Engineer: The target is a DUF1311 domain-containing protein from Verrucomicrobiaceae, possibly one domain of it: MKLPSMLFLLAFAPLTVHAQSNAEMKEEAGSILDKSDQAMNKAYQQLLSILNDEGKKRLRETQRAWLAYRDAQAGFDSHHMAGGTGEGLERLGSLNMLTGERTKRLQEDYKRFKEFQ

The starting binder is a nanobody of 122 residues, numbered sequentially rather than by an antibody scheme: QVQLVESGGGLVQPGGSLRLSCAASGFYVFSATMGWYRQAPGKQRELVARFTILEEPYYADSVKGRFTISGDNAKNTVYLQMNSLKPEDTAVYYCNAEKRRYYSGGGYDDYWGQGTQVTVSS

Predicted structure:
């Protein structure tokens, strides 16, 4: 009575554990990157706000170029994992690290240019 | 979970003004490309305005000088200020977000609000 029903349930348990663990890791890494992006965008807006029109144009150009660089570099950092399940996580880790470095640079530039005011 | 909630539509006379709002949750509007689209009865949906912090806003020729898109980081909201409204501005207005996909495959994920009706008539 009860034993036949329990045997059917055992067939699905291993697949659920693997999918949830991998999906949870990617979701967490994506959330961390979203927060890093927000911090960078805040630093970018703060720097943008103290620049004249020419400075704003120059900063927008550098940020667009840097975003293209970030994507290419993250692709390079993860290329040995291409087609594998770890590529996404490696790429997200690289994007997060590069984004943190850019945030620091933007904050340093803000301090420098704020002093010229 | 991404959500876009539009508000501010309604009935207005020609020459009047409305401000549409798009409140976002589940992502940061400054980390996305935000847009307003509109669709009039029997017509195709068209892009009206586009906002990103990386560039000056884009406007369709038919609305330049009358409409202004802007973002409020503190409220995580994008606005469309619509001035000098004309009967041809009558449409359902949709908020859109394009959020970049960061891992292998690239591309963008699109999110849409439910739309808000704007009717310009005497």
């Amino acid at each position: 009575m009860k034993l036949p029903s329990m045997l059917f349930l055992l067939a699905f348990a291993p697949l659920t554990v693997h999918a949830q663990s991998n999906a949870e890791m990617k979701e967490e890494a994506g959330s961390i990157l979203d927060k890093s992006d927000q911090a960078m965008n805040k630093a970018y807006q703060q720097l943008l706000s103290i620049l004249n029109d020419e400075g704003k144009k120059r900063l927008r150009e550098t940020q667009r170029a840097w975003l293209a660089y970030r994507d290419a570099q993250a692709g390079f950092d993860s290329h040995h994992m291409a087609g594998g399940t770890g590529e996404g996580l490696e790429r997200l880790g690289s994007l997060n690290m590069l984004t943190g470095e850019r945030t620091k640079r933007l904050q340093e530039d803000y301090k420098r240019f704020k002093e010229f005011q | 979970q991404v959500q876009l909630v539009e508000s501010g539509g309604g009935l207005v006379q020609p020459g009047g003004s409305l401000r549409l709002s798009c409140a976002a949750s589940g992502f940061y509007v400054f980390s996305a490309t935000m847009g307003w689209y509109r669709q009039a009865p029997g017509k195709q949906r068209e892009l009206v305005a586009r906002f990103t912090i990386l560039e000056e806003p884009y406007y369709a020729d038919s609305v330049k000088g009358r409409f202004t898109i802007s973002g409020d980081n503190a409220k995580n909201t994008v606005y469309l200020q619509m001035n000098s409204l004309k009967p041809e501005d009558t449409a359902v207005y949709y908020c859109n977000a394009e959020k970049r996909r960061y891992y292998s495959g690239g591309g963008y994920d699109d999110y849409w609000g439910q739309g808000t009706q704007v009717t310009v008539s005497s």

Which site are we considering?

Analyst: A helical surface of the target, comprising residues from G30 to L48, from R60 to D71, and from R91 to L95. Nothing here is measured: all structures and effects on binding are model predictions.

Engineer: Should Y28->F, in the binder's CDR1, be avoided?

Analyst: The starting design has no reliable pose, so its residues have no known contacts. The mutation needn't be avoided; it's predicted to be neutral. Removing the hydroxyl leaves the pose uncertain, and the starting design remains the current lead.

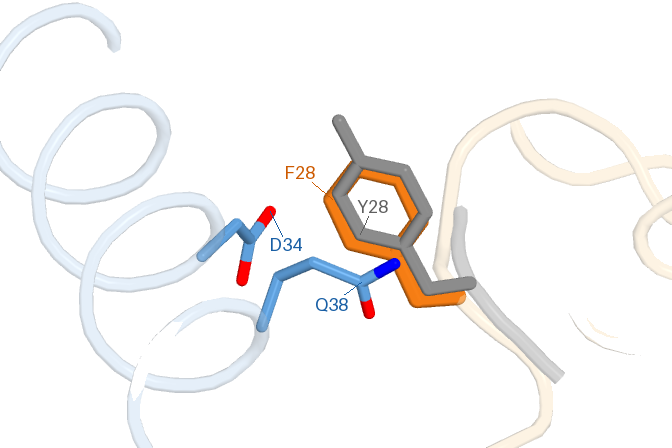
Y28->F near target D34 and Q38, with the old side chain gray, the new one orange and target residues blue. Only one of the repeated predictions is pictured each time, with dashes for its possible hydrogen bonds; the text follows the consensus of the predictions, so the two can differ.

Engineer: Classify the predicted effect of S31->W, also in CDR1 and without known contacts: enhancing, neutral or detrimental?

Analyst: Detrimental. Tryptophan is far bulkier than serine and may be hard to accommodate, though the variant's placement is too uncertain to confirm that.

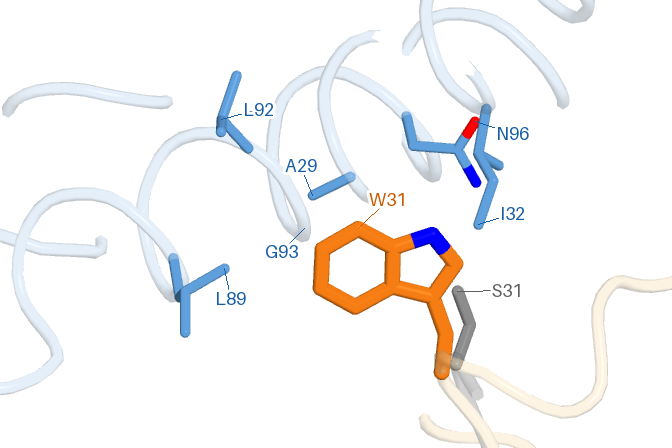
S31->W with target residues including I32, L89 and L92, the old binder laid onto the new pose.

Engineer: Characterise the effect of I53->V in CDR2, where the isoleucine's partners are unknown.

Analyst: Unfavourable: predicted binding suffers. Valine keeps the branching but is one carbon shorter, so it may offer less packing surface. There is no dependable pose to check this against.

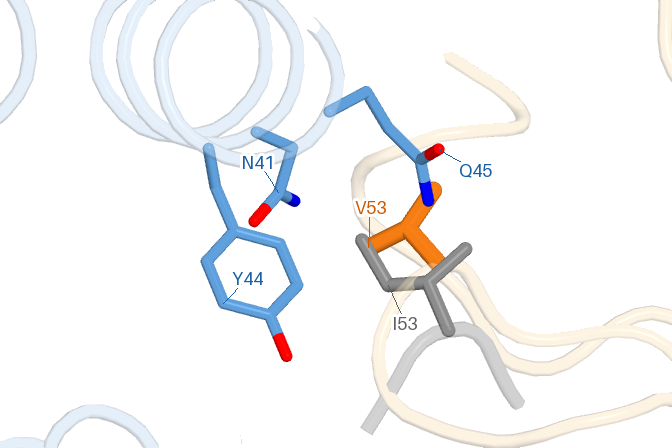
I53->V with target N41, Y44 and Q45.

Engineer: Next door, L54 has no assigned contacts either. Does L54->W damage the interface?

Analyst: Yes, binding is expected to suffer. A large, rigid ring may fit less well than leucine, but the docking remains unresolved, so that is a guess.

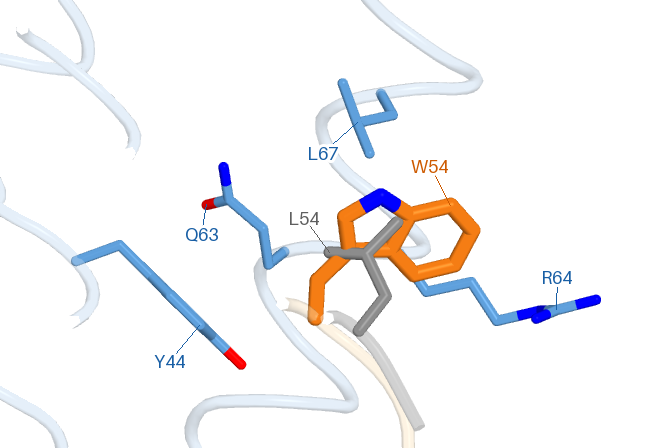
L54->W with target Y44, Q63, R64 and L67.

Engineer: Back to Y28, still unplaced. True or false: with Y28->L, the binder does worse than the current lead.

Analyst: False; it's predicted to bind about as well. The pose stays uncertain, and in this background an aliphatic side chain serves much like the ring. We keep tyrosine.

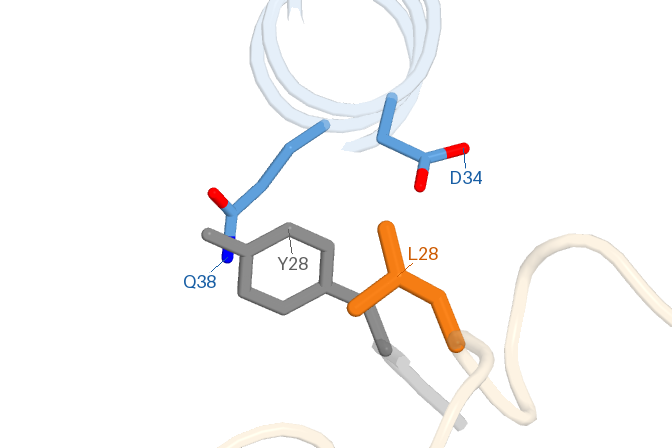
Y28->L with target D34 and Q38.

Engineer: In CDR3, Y102 has no established partners. Should Y102->S be avoided?

Analyst: Yes, predicted binding drops. Serine has a hydroxyl but lacks the ring and its reach. Either loss could matter, and the model gives no trustworthy placement to tell them apart.

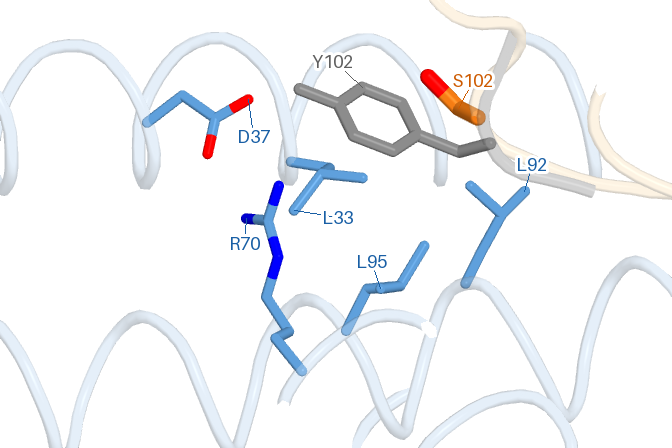
Y102->S with target L33, D37, R70, L92 and L95.

Engineer: How would you classify S31->Y, with the serine's contacts still unknown?

Analyst: Detrimental in the model, again with no settled pose. Tyrosine and tryptophan both fare worse than serine, which suggests that this position dislikes large aromatics.

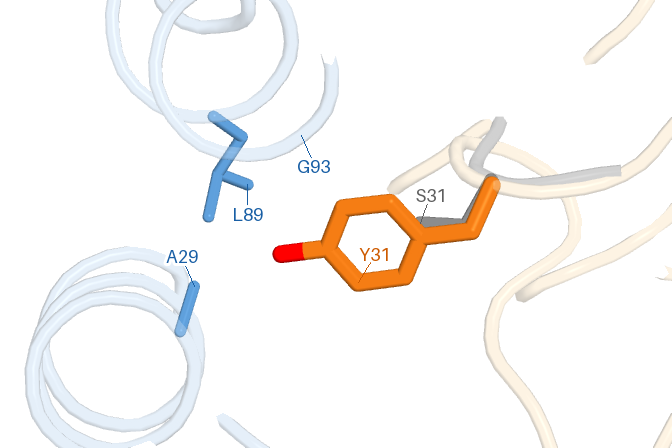
S31->Y with target A29, L89 and G93, the old binder laid onto the new pose.

Engineer: At that same serine, characterise the effect of S31->N.

Analyst: Favourable: predicted binding improves, and the complex now has a credible pose. The binder's N31 hydrogen-bonds to the backbone of target D34 and Q38, bonds to N41 as well, and rests against D37. A compact amide can both donate and accept hydrogen bonds, which probably lets it anchor CDR1 to the helix where the aromatics cannot. This variant becomes the current lead.

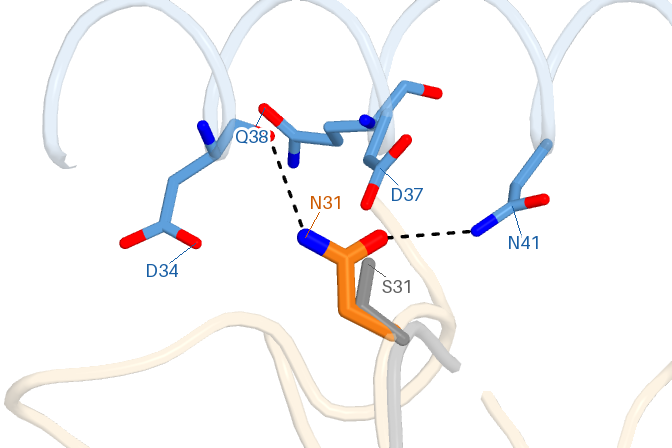
S31->N with target D34, D37, Q38 and N41.

Engineer: In this lead, the binder's Y28 lies against target D34, K35 and Q38. Does Y28->D damage the interface?

Analyst: Yes, predicted binding suffers, and the pose becomes unreliable. Aspartate likely gives up the ring's broad contact while bringing negative charge close to the target's D34.

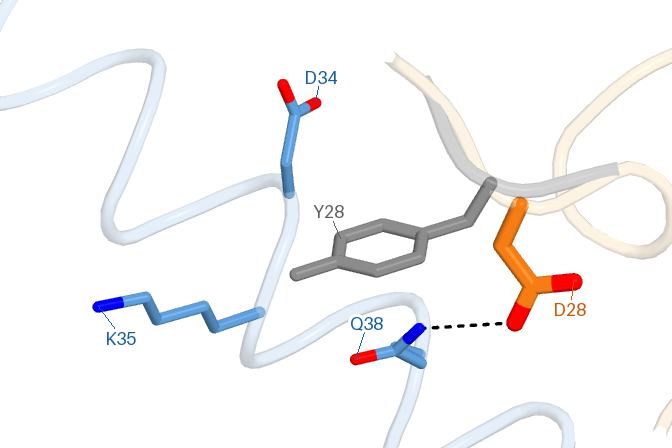
Y28->D with target D34, K35 and Q38.

Engineer: The binder's F30 touches target Q45, and its backbone hydrogen-bonds to N41. True or false: F30->H leaves it binding less well than the current lead.

Analyst: True, according to the prediction. H30 keeps the backbone bond and replaces the packing against Q45 with a hydrogen bond. Nonpolar contact may be worth more here, since a polar group must shed water to make its bond.

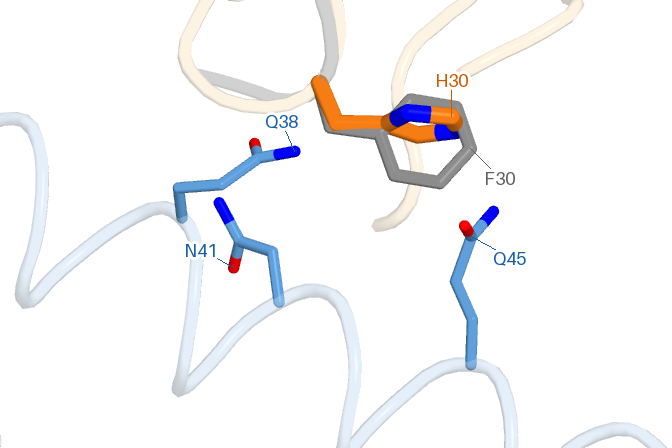
F30->H with target Q38, N41 and Q45.

Engineer: With N31 in the binder and Y28 resting on target D34, K35 and Q38, should Y28->F be avoided?

Analyst: Not necessarily; it's computed to be neutral. Phenylalanine meets the same three residues, so the hydroxyl appears to add little. The current lead stays as it is.

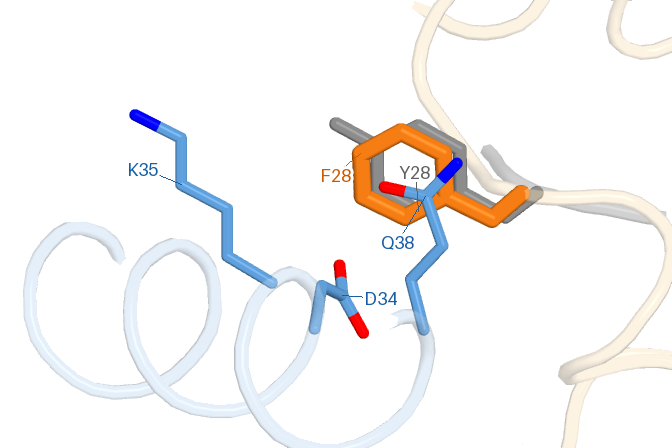
Y28->F with target D34, K35 and Q38.

Engineer: Y103 in CDR3 leans on target L92. Is Y103->F enhancing, neutral or detrimental?

Analyst: Neutral, as modelled. F103 keeps L92 and also reaches target K26 and G88. That wider contact brings no clear gain, so it isn't carried forward.

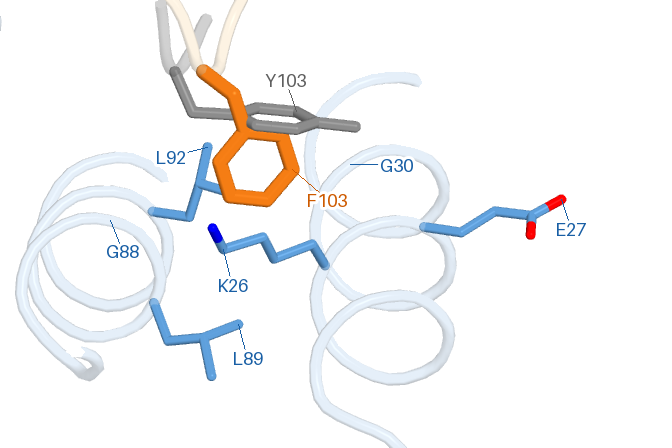
Y103->F with target residues including K26, G88 and L92.

Engineer: Characterise Y28->R, which replaces the ring lying across target D34, K35 and Q38.

Analyst: Unfavourable: predicted binding falls, and the model can no longer place the binder with confidence. Arginine might pair with D34, but it could also be repelled by K35. Since both charges fare badly while phenylalanine and, earlier, leucine are tolerated, this position seems to prefer uncharged packing surface.

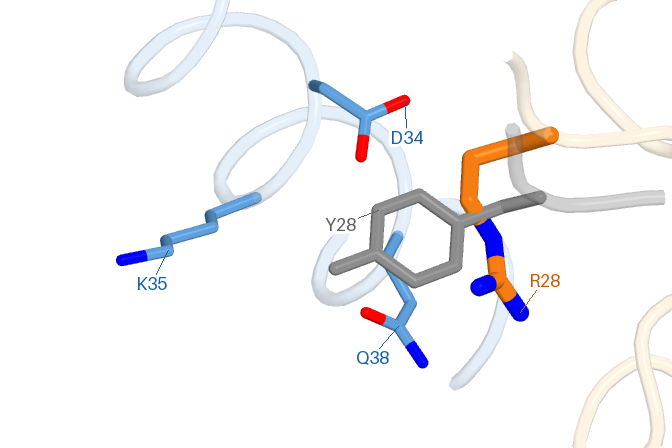
Y28->R with target D34, K35 and Q38.

Engineer: E55 in CDR2 only grazes target R60 and R64. Does E55->Y damage the interface?

Analyst: Yes, predicted binding suffers greatly, and the pose is no longer dependable. Such light contact doesn't explain so large a loss. Glutamate may be attracted to the two arginines at a distance, or tyrosine may disturb the loop.

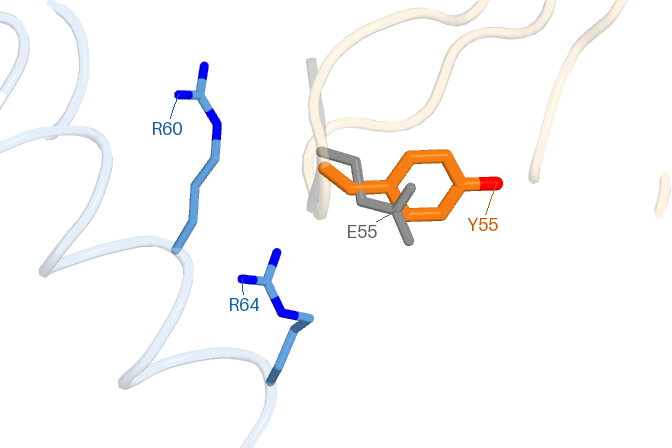
E55->Y with target R60 and R64, the variant laid onto the earlier design's pose.

Engineer: Return to Y103, against target L92. True or false: Y103->E binds less well than the current lead.

Analyst: False; it's predicted to bind better. E103 gives up L92 and just brushes target R91, while the binder's K99 gains a salt bridge with target D34. The benefit may come from a shift in CDR3 or from negative charge near R91, as E103's own contacts explain little. Together with the phenylalanine result, this suggests that ring packing here is dispensable. The current lead now carries S31->N/Y103->E.

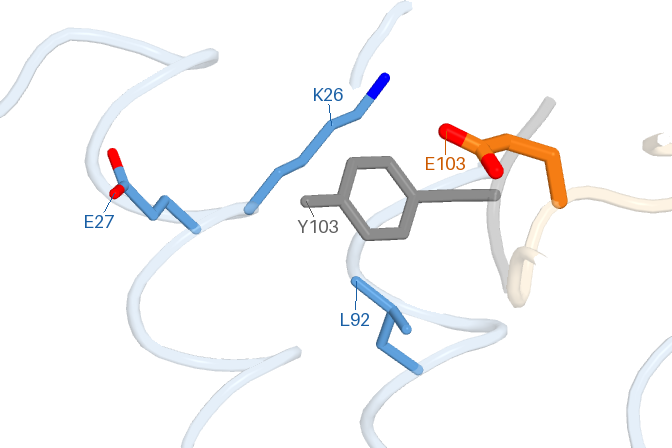
Y103->E with target K26, E27 and L92.

Engineer: The binder's Y102 sits against target L33, D34 and L92. It hydrogen-bonds to D34, including its backbone, and to D37, and its own backbone bonds to R91. Should Y102->F be avoided?

Analyst: Yes, predicted binding drops sharply. F102 retains L33, L92 and the backbone bond to R91, but loses its contacts with both aspartates. The binder's N31 also loses its bond to the backbone of target Q38. The hydroxyl therefore looks central, and the earlier serine result suggests it needs the ring to hold it in position.

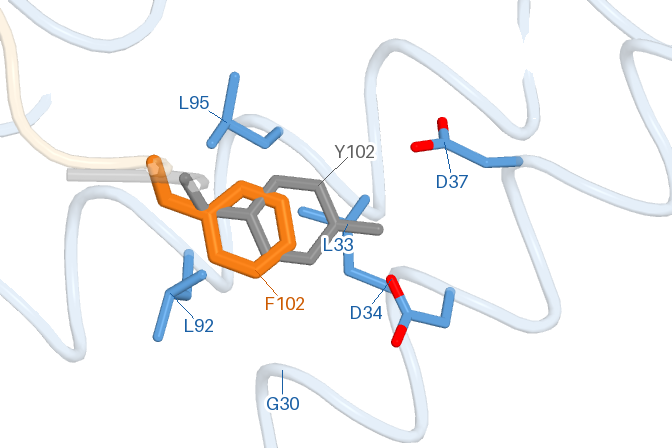
Y102->F with target G30, L33, D34, D37, L92 and L95.

Engineer: The binder's F30 still has its backbone bond to target N41 and its contact with Q45. How do you classify F30->I?

Analyst: Enhancing, by a large predicted margin. I30 keeps the backbone bond and nestles among target Q38, N41, K42 and Q45. Elsewhere, the binder's L54 gains contact with target R64, and its framework N73 switches its hydrogen bond from Q38 to Q45. A branched aliphatic side chain probably fits between these helical turns better than the flat ring of phenylalanine or histidine, letting the binder settle closer. It joins the current lead.

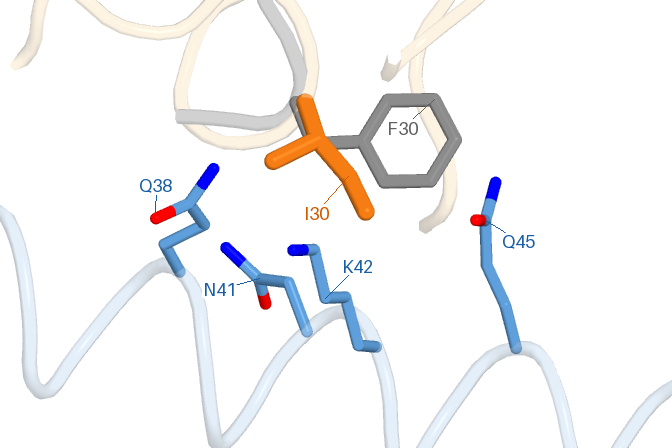
F30->I with target Q38, N41, K42 and Q45.

Engineer: With I30 nearby, the binder's Y28 still covers target D34, K35 and Q38. Characterise Y28->F in this setting.

Analyst: Neutral: predicted binding is essentially unaltered. F28 makes the same contacts, again suggesting that the hydroxyl is optional, unlike that of the binder's Y102. Tyrosine stays.

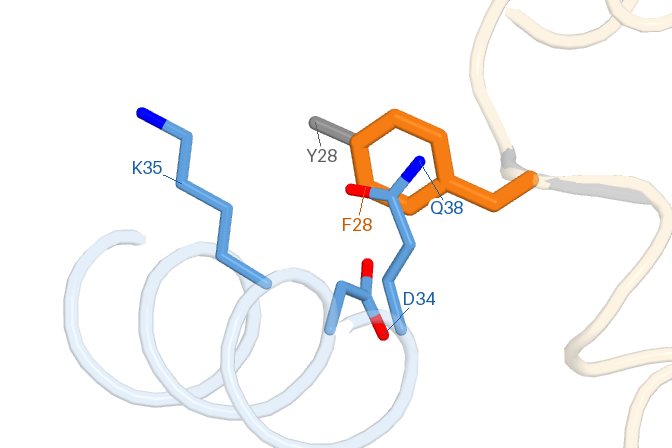
Y28->F with target D34, K35 and Q38.

Engineer: Which design is best overall?

Analyst: The one carrying F30->I/S31->N/Y103->E. It is predicted to bind far better than the start, with a confidently modelled interface, and its sequence is: QVQLVESGGGLVQPGGSLRLSCAASGFYVINATMGWYRQAPGKQRELVARFTILEEPYYADSVKGRFTISGDNAKNTVYLQMNSLKPEDTAVYYCNAEKRRYESGGGYDDYWGQGTQVTVSS

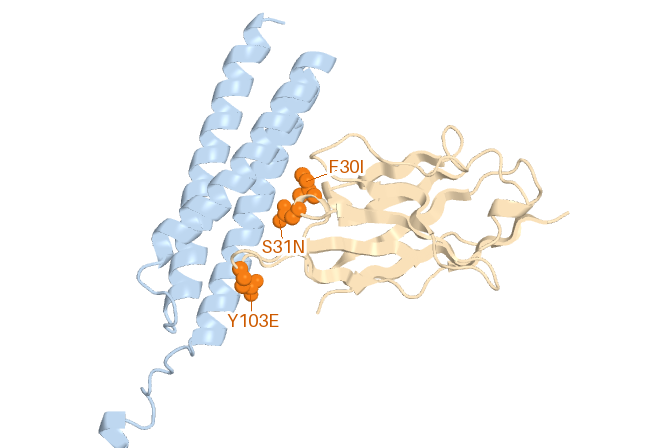
The whole final complex, with the target pale blue, the binder pale orange and side chains that differ from the start as orange spheres.

Engineer: What does this target want from a binder?

Analyst: The predictions favour a close fit along the target helix from G30 to Q45. In CDR1, that means an uncharged packing residue at 28, isoleucine at 30 between Q38 and Q45, and asparagine at 31 to bond with the helix backbone and N41. In CDR3, they favour tyrosine at 102, which covers target L33, L92 and L95 while hydrogen-bonding to D34 and D37. Glutamate is preferred to an aromatic at 103, although the final model shows no notable contact for it.

In CDR2, they favour keeping I53 against target N41, Y44 and Q45, and L54 against Q63, R64 and L67; these also make backbone hydrogen bonds to Y44 and R64, respectively. E55 is worth retaining too. The binder's E56 and R100 form salt bridges with target R60 and D71, its N73 bonds to Q45, and its S104 rests on R91, though no variant tests those four.

The predictions argue against charge at binder position 28, histidine at 30, large aromatics at 31, shortening 53, tryptophan at 54, tyrosine at 55, and removing either the ring or the hydroxyl at 102.